A loop tyrosine, flanked by other nonpolar residues and ringed more distantly by arginines, marks the site considered here on a DUF4326 domain-containing protein from the Mycobacterium avium complex. The binder is a nanobody (VHH). All structures and binding effects described below are computed, and none has been measured.

Target sequence: MPERIQRRRVKGFVMPVEAIYVGRPTIFGNPWKVKHGFEVDGPGLYFLGDGYHDADDIDTAHQFAADLYREWLEQGSNSRALACRRIDETAVDRDALDRRRRRILGQLPSLRGRDLACWCPPGLACHGDVLLELANQEVSIGGL

Starting nanobody: EVQLVESGGGLVQAGGSLRLSCVASGITDSSSQMAWYRQPPGNERDWVATIAPGLVMYADSVKGRFTVSRDNAKNTLYLQMNSLEPEDTATYYCWDAKRDIWGQGTLVTVSS

Here is the predicted structure of the unmutated complex.
């Protein structure tokens, strides 16, 4: 079973040869990131709560970032973070995000059966979990 | 200490070809995952191609025209660029996933 692997910057860590790193700066990286433990930042969050979202704890923050990632991949510009048309008045480029989304979805077959590496600790939700699930599904995601 | 050095950029006419190289110096083992990115003038750095064992991926805009490959004996990553278009004008960077490092870039200019 393919797994999510934590990449670590510690002496002696070696990323498995067959794992694919899916964090930044790869196209797979999550546009929504956890900052300062509980803060989630990323495109469109100004219109959900003053430019970012403060969670109650670190688990909730990571789950929220992963949920935004999943929604973006599944719903595109209709996802909760990106649906507000006021985003077009900001520096956020919704068309670029949609092009990146389409590239990610088109590459899911290439990730099938591969372990995926990111920086997130094993006990916290991660966009890598979303990619792992989507890449290993038997059924195409909704015309996706 | 590992450094990445790109080369092979230059001025080329539309429809032409170039081959970019990225040499990894100071390396004792090959990275499993490497990629090419490009930054058009006045724009953000954009993904071009990725190579890893058993996996090669291309941006839609270059698929069929560009080929990424590598020679592990020479610690060199290549990007063969065919049927070049003015929109391919950019500084091209290589990236090593294992070490999270970038080269300094090589400029490609495609004229009409």
């Amino acid at each position: 079973m393919p797994e999510r692997i934590q990449r670590r910057r510690v002496k002696g860590f070696v990323m498995p040869v067959e794992a694919i790193y899916v964090g930044r700066p790869t196209i797979f990286g999550n546009p929504w990131k956890v900052k300062h433990g509980f803060e989630v930042d990323g495109p469109g969050l100004y219109f959900l709560g003053d430019g970012y979202h403060d969670a109650d704890d670190i688990d909730t923050a990571h789950q929220f970032a992963a949920d935004l990632y999943r929604e973006w991949l599944e719903q595109g510009s209709n996802s909760r973070a990106l649906a507000c048309r006021r985003i077009d008045e900001t520096a956020v480029d919704r068309d670029a995000l949609d092009r990146r989304r389409r590239r990610i979805l088109g590459q899911l077959p290439s990730l099938r059966g591969r372990d995926l590496a990111c920086w997130c600790p094993p006990g916290l939700a991660c966009h890598g979990d979303v990619l792992l699930e989507l890449a290993n599904q038997e059924v195409s995601i909704g015309g996706l | 200490e590992v450094q990445l050095v790109e080369s092979g950029g230059g001025l080329v006419q539309a429809g032409g070809s170039l081959r970019l190289s990225c040499v990894a110096s100071g390396i004792t083992d090959s990275s499993s995952q490497m990629a090419w990115y490009r930054q058009p003038p006045g724009n953000e750095r954009d993904w071009v191609a990725t190579i890893a064992p058993g996996l090669v991926m291309y941006a839609d805009s270059v698929k069929g025209r560009f080929t990424v490959s590598r020679d592990n004996a020479k610690n060199t990553l290549y990007l063969q660029m065919n049927s070049l278009e003015p929109e391919d004008t950019a500084t091209y960077y290589c990236w090593d996933a294992k070490r999270d490092i970038w080269g300094q870039g090589t400029l490609v200019t495609v004229s009409s």

Residues are numbered sequentially along each chain, not by an antibody scheme. In the starting model, nanobody Q33 and W95 meet that tyrosine, target Y21, while framework Y37 and W102 contact target P25. CDR2 and framework W47 reach toward the target's helical R103, Q107 and S110, and CDR3 runs past target R7 and R9. Each step mutates the template, meaning the best nanobody so far, and is judged against it.

Step 1 introduces W95→Q/A97→V in CDR3. W95 lies against target Y21, P25 and T26, and the backbone of A97 hydrogen-bonds to target R7. Predicted binding is greatly reduced, and the template is kept. The variant has no reliable placement on the target. Losing a broad aromatic surface is a plausible cause, although the β-branched valine could also disturb the loop.

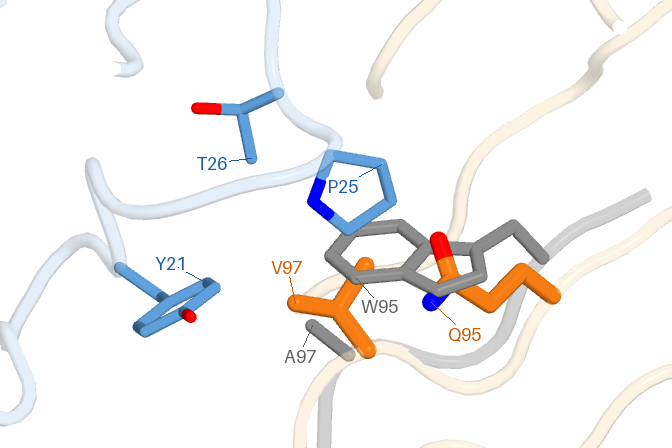
W95→Q/A97→V near target Y21, P25 and T26, with old side chains in gray, new ones in orange and target residues in blue. These views use one predicted model apiece and draw its polar contacts as dashes; the text follows the consensus of the predictions, so the two can differ.

Step 2 combines A59→T in CDR2 with R99→Y in CDR3, where the original residues only graze target R103 and R7, respectively. The modelled interface improves, and both mutations enter the template. The new side chains make equally marginal contacts, which leaves the gain unexplained. Removing a positive charge near an arginine may help, but neither mutation is tested alone.

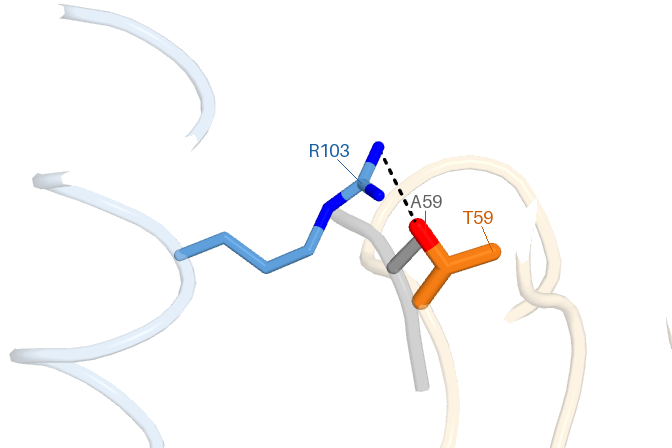
A59→T beside target R103.

Step 3 makes D100→E in CDR3, lengthening an aspartate that forms a salt bridge with target R9. The mutation is predicted to be about neutral and is not adopted. Glutamate bridges to both R7 and R9 and rests against R7 and target W119, yet these added contacts bring no clear advantage in this template.

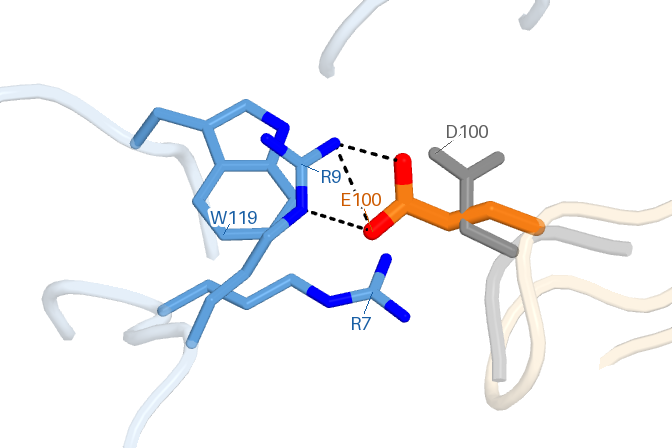
D100→E with target R7, R9 and W119.

Step 4 tests A52→D at a CDR2 alanine that lightly brushes target I20. The modelled interaction gets much weaker, so alanine stays. No dependable complex emerges, perhaps because a carboxylate would have to shed water beside a hydrophobic side chain, a cost that nearby target R114 apparently does not repay.

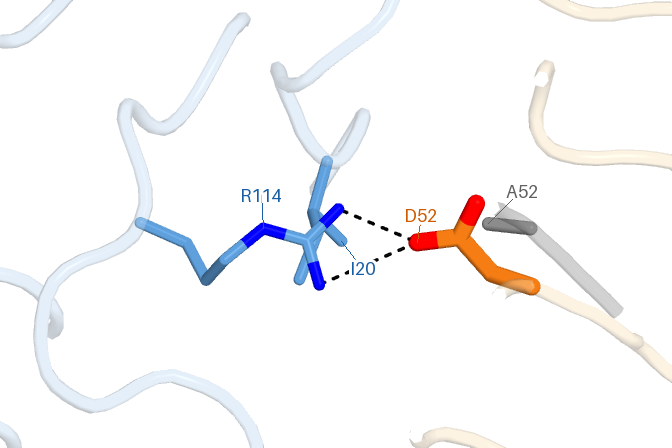
A52→D near target I20 and R114.

Step 5 replaces the same alanine, with its slight touch on target I20, through A52→W. By the model, this variant is far less likely to bind, and it is set aside. Its position on the target is uncertain. Tryptophan offers nonpolar surface, but its rigid double ring is probably too large for the space.

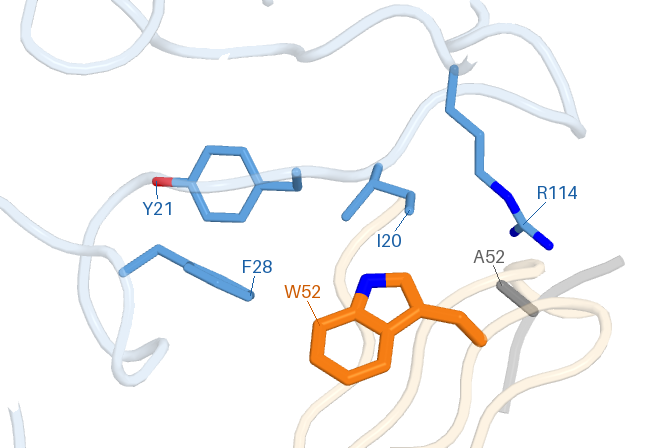
A52→W among target I20, Y21, F28 and R114.

Step 6 pairs A52→L/L55→I in CDR2. Alongside the faint contact of A52 with target I20, L55 sits against both I20 and target S110. Predicted binding is improved, and this variant becomes the template. L52 now packs against I20, while I55 retains only S110. Elsewhere, nanobody Q33 gains side-chain contact with target Y21, and target Q107 picks up packing from nanobody W47 and a hydrogen bond from the backbone of nanobody Y58. Leucine seems to fill the room beside I20 without charge or excess bulk, though the credit belongs to the pair.

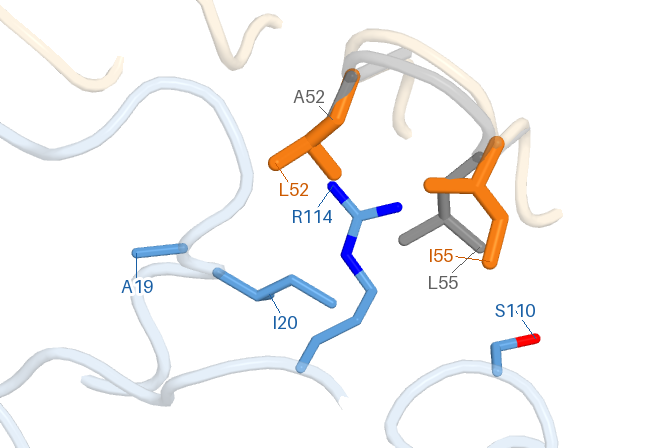
A52→L/L55→I with target A19, I20, S110 and R114.

Step 7 applies Y58→T/K98→A, in CDR2 and CDR3. Both original residues hydrogen-bond through their backbones, Y58 to target Q107 and K98 to target R7. The modelled interface deteriorates sharply, and neither mutation is retained. The model cannot dock the variant with confidence. Backbone bonds can in principle survive substitution, so one or both side chains may help hold the local conformation that presents them.

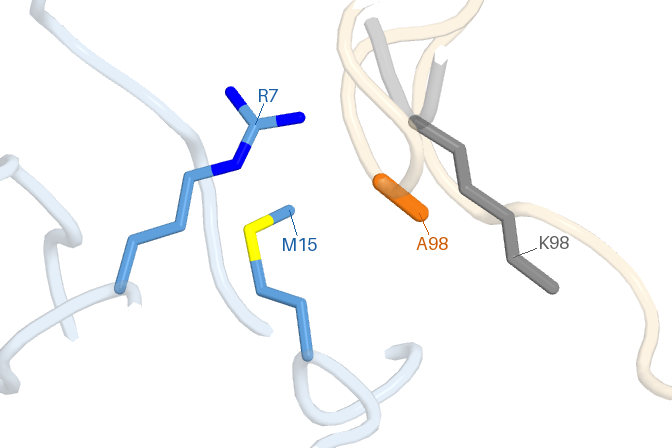
K98→A near target R7 and M15.

Step 8 places S32→W in CDR1, where serine sits against target V17. The mutation is predicted to be deleterious, and serine is kept. Despite its size, tryptophan makes only glancing contact with V17, which suggests that the ring cannot settle where the small side chain fits.

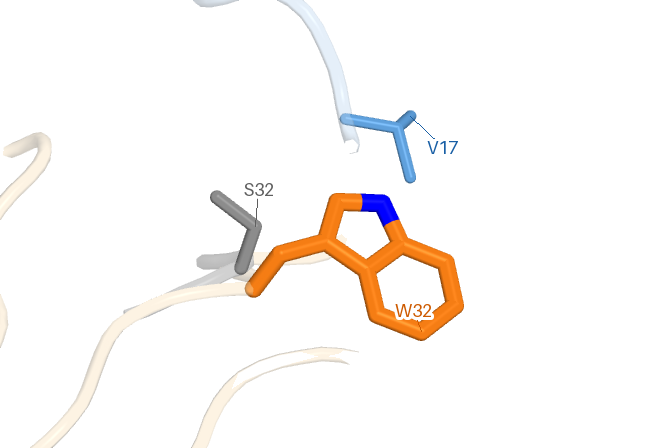
S32→W beside target V17.

Step 9 returns to D100→E, now in the template carrying L52 and I55, where the aspartate still pairs with target R9. The modelled interaction gets stronger, and E100 is carried forward. As in step 3, glutamate forms salt bridges with target R7 and R9 and lies against R7 and W119. Its extra methylene plausibly supplies the reach. The contacts do not reveal why this pays off only now, but the revised CDR2 may seat the nanobody in a way that makes better use of it.

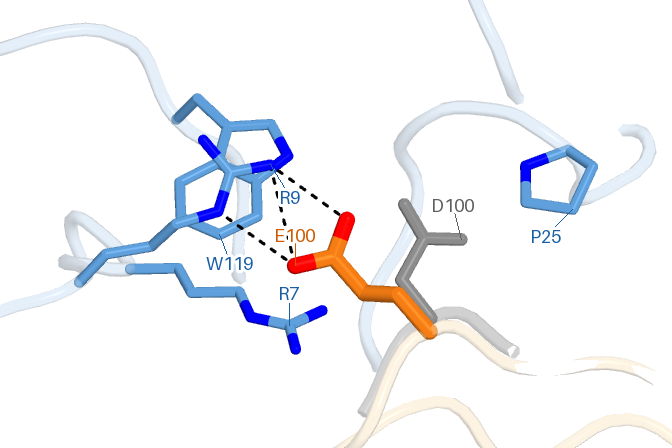
D100→E with target R7, R9, P25 and W119.

Step 10 introduces L52→F/T59→Y in CDR2. L52 packs against target I20, and in the current template T59 hydrogen-bonds to target R103. Predicted binding falls steeply, leaving the template as it was. F52 spreads over target E18, A19, I20 and R114, and Y59 both hydrogen-bonds to and lies against R103, but nanobody P53 loses contact with target V17. The larger rings may gain their contacts by displacing the loop.

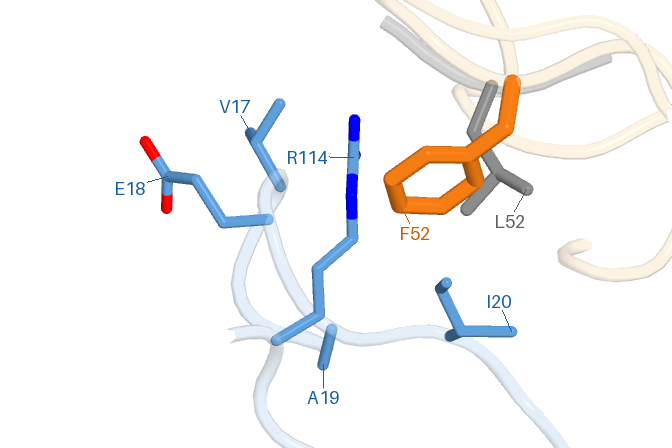
L52→F with target V17, E18, A19, I20 and R114.

Step 11 makes V56→E at a CDR2 position with no persistent contact to the target. Predicted binding is essentially unchanged, and valine remains. Glutamate finds no lasting partner either, so added negative charge appears to do little unless it can reach one of the target's arginines.

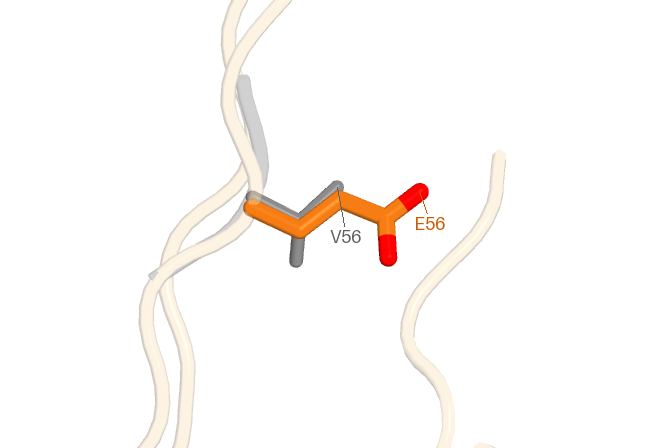
V56→E, with no target residue close enough to be drawn.

Step 12 examines L52→F alone, again replacing the leucine that contacts target I20. The modelled interface deteriorates, though less than in step 10, and leucine is retained. Phenylalanine once more touches target E18, A19, I20 and R114, while nanobody S32 and P53 both lose target V17. The ring probably wedges its neighbors away from that residue. The comparison also suggests that T59→Y added a penalty of its own in step 10.

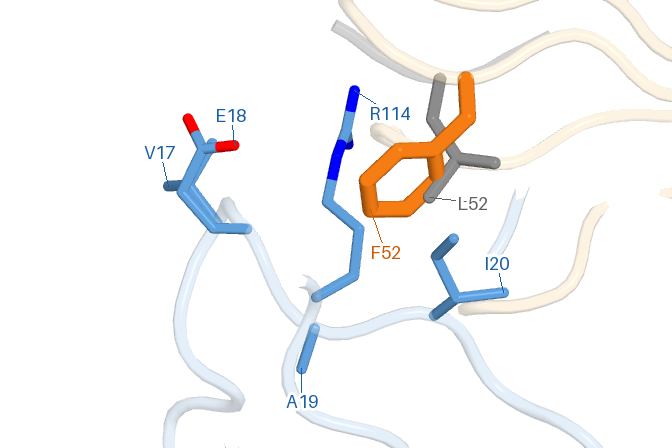
L52→F as a single mutation, with target V17, E18, A19, I20 and R114.

Step 13 combines S32→N/A97→F, altering the CDR1 contact with target V17 and the CDR3 residue whose backbone binds target R7. The pair is predicted to be strongly deleterious and is discarded. No trustworthy binding mode is found. Both mutations enlarge small residues at the interface, so crowding is a reasonable guess, but it cannot be assigned to either position.

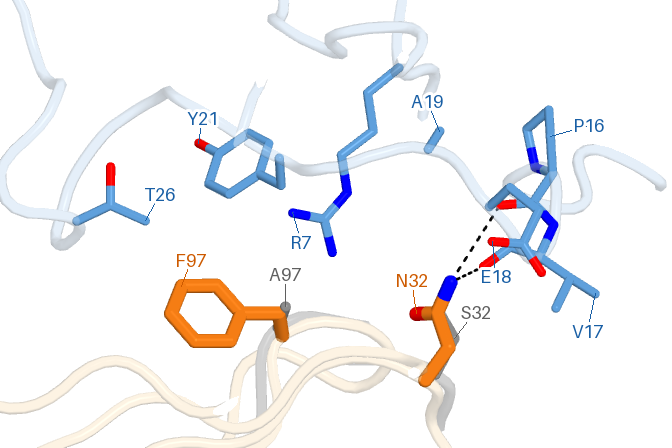
S32→N/A97→F near target R7, P16, V17, E18, A19, Y21 and T26.

Step 14 tests L52→G/T59→A, trimming the side chains that pack against target I20 and hydrogen-bond to target R103. The model rates the variant much less likely to bind, and the template stands. G52 has no stable contact, and A59 merely skims R103. Nanobody S32, W47 and M57 lose target V17, Q107 and S110, respectively, although M57 gains target F28 and nanobody A97 gains target Y21. This rearrangement suggests that the nanobody shifts once those supports are removed, perhaps aided by the flexibility of glycine.

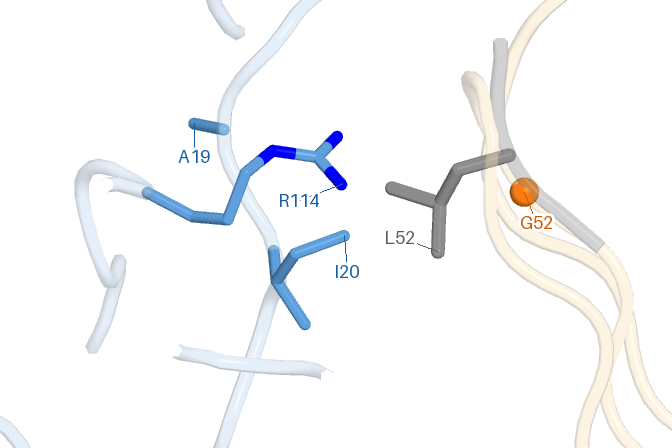
L52→G near target A19, I20 and R114.

Step 15 applies S32→V/W95→I, replacing the serine against target V17 and the tryptophan over target Y21, P25 and T26. The modelled interaction becomes far weaker, and both original residues are kept. The variant cannot be placed reliably. Together with step 1, this hints that neither a polar nor an aliphatic residue can stand in for the indole, though each test includes a second mutation.

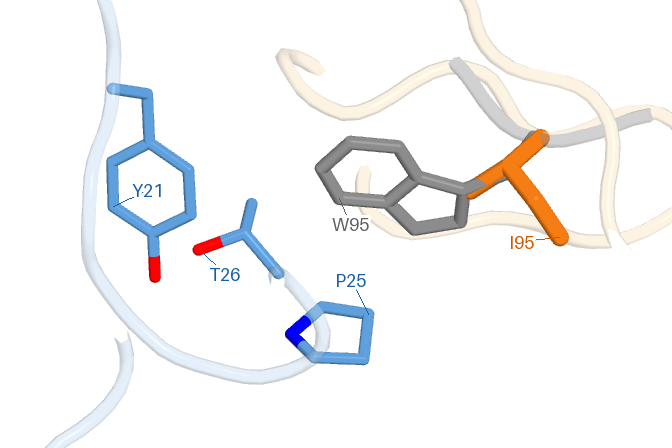
W95→I near target Y21, P25 and T26, with the variant laid onto the earlier design's pose.

The best design overall is the template from step 9, carrying A52→L/L55→I/A59→T/R99→Y/D100→E. Its predicted binding is greatly improved over the start, and its interface is modelled with confidence.

Final nanobody: EVQLVESGGGLVQAGGSLRLSCVASGITDSSSQMAWYRQPPGNERDWVATILPGIVMYTDSVKGRFTVSRDNAKNTLYLQMNSLEPEDTATYYCWDAKYEIWGQGTLVTVSS

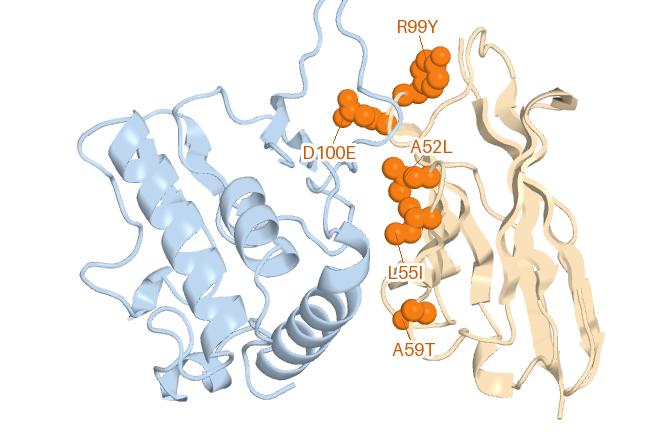
The final complex, with the target in pale blue, the nanobody in pale orange and side chains that differ from the start as orange spheres.

For this target, the predictions favor a broad aromatic residue, nanobody W95, over target Y21, P25 and T26, supported by nanobody Q33, Y37 and W102. Beside target I20, they favor a medium-sized aliphatic residue at position 52, namely leucine, accompanied by I55 against target S110. Small S32 and neighboring P53 maintain contact with target V17. Along the target helix, nanobody W47 and M57 pack against Q107, the Y58 backbone hydrogen-bonds to it, and T59 and framework D46 supply polar partners for R103. At target R7 and R9, the preferred arrangement keeps the backbone bonds of nanobody A97 and K98 and adds a glutamate at position 100, whose benefit appears only after CDR2 is revised.

The predictions argue against aspartate or aromatic rings at nanobody position 52 and against tryptophan at 32. Less certainly, since the evidence comes from paired mutations, they disfavor glycine at 52, tyrosine at 59, larger residues at 97, and replacing Y58, W95 or K98. Side chains that fit the available space while preserving neighboring contacts fare better in the model than those that simply touch more of the target.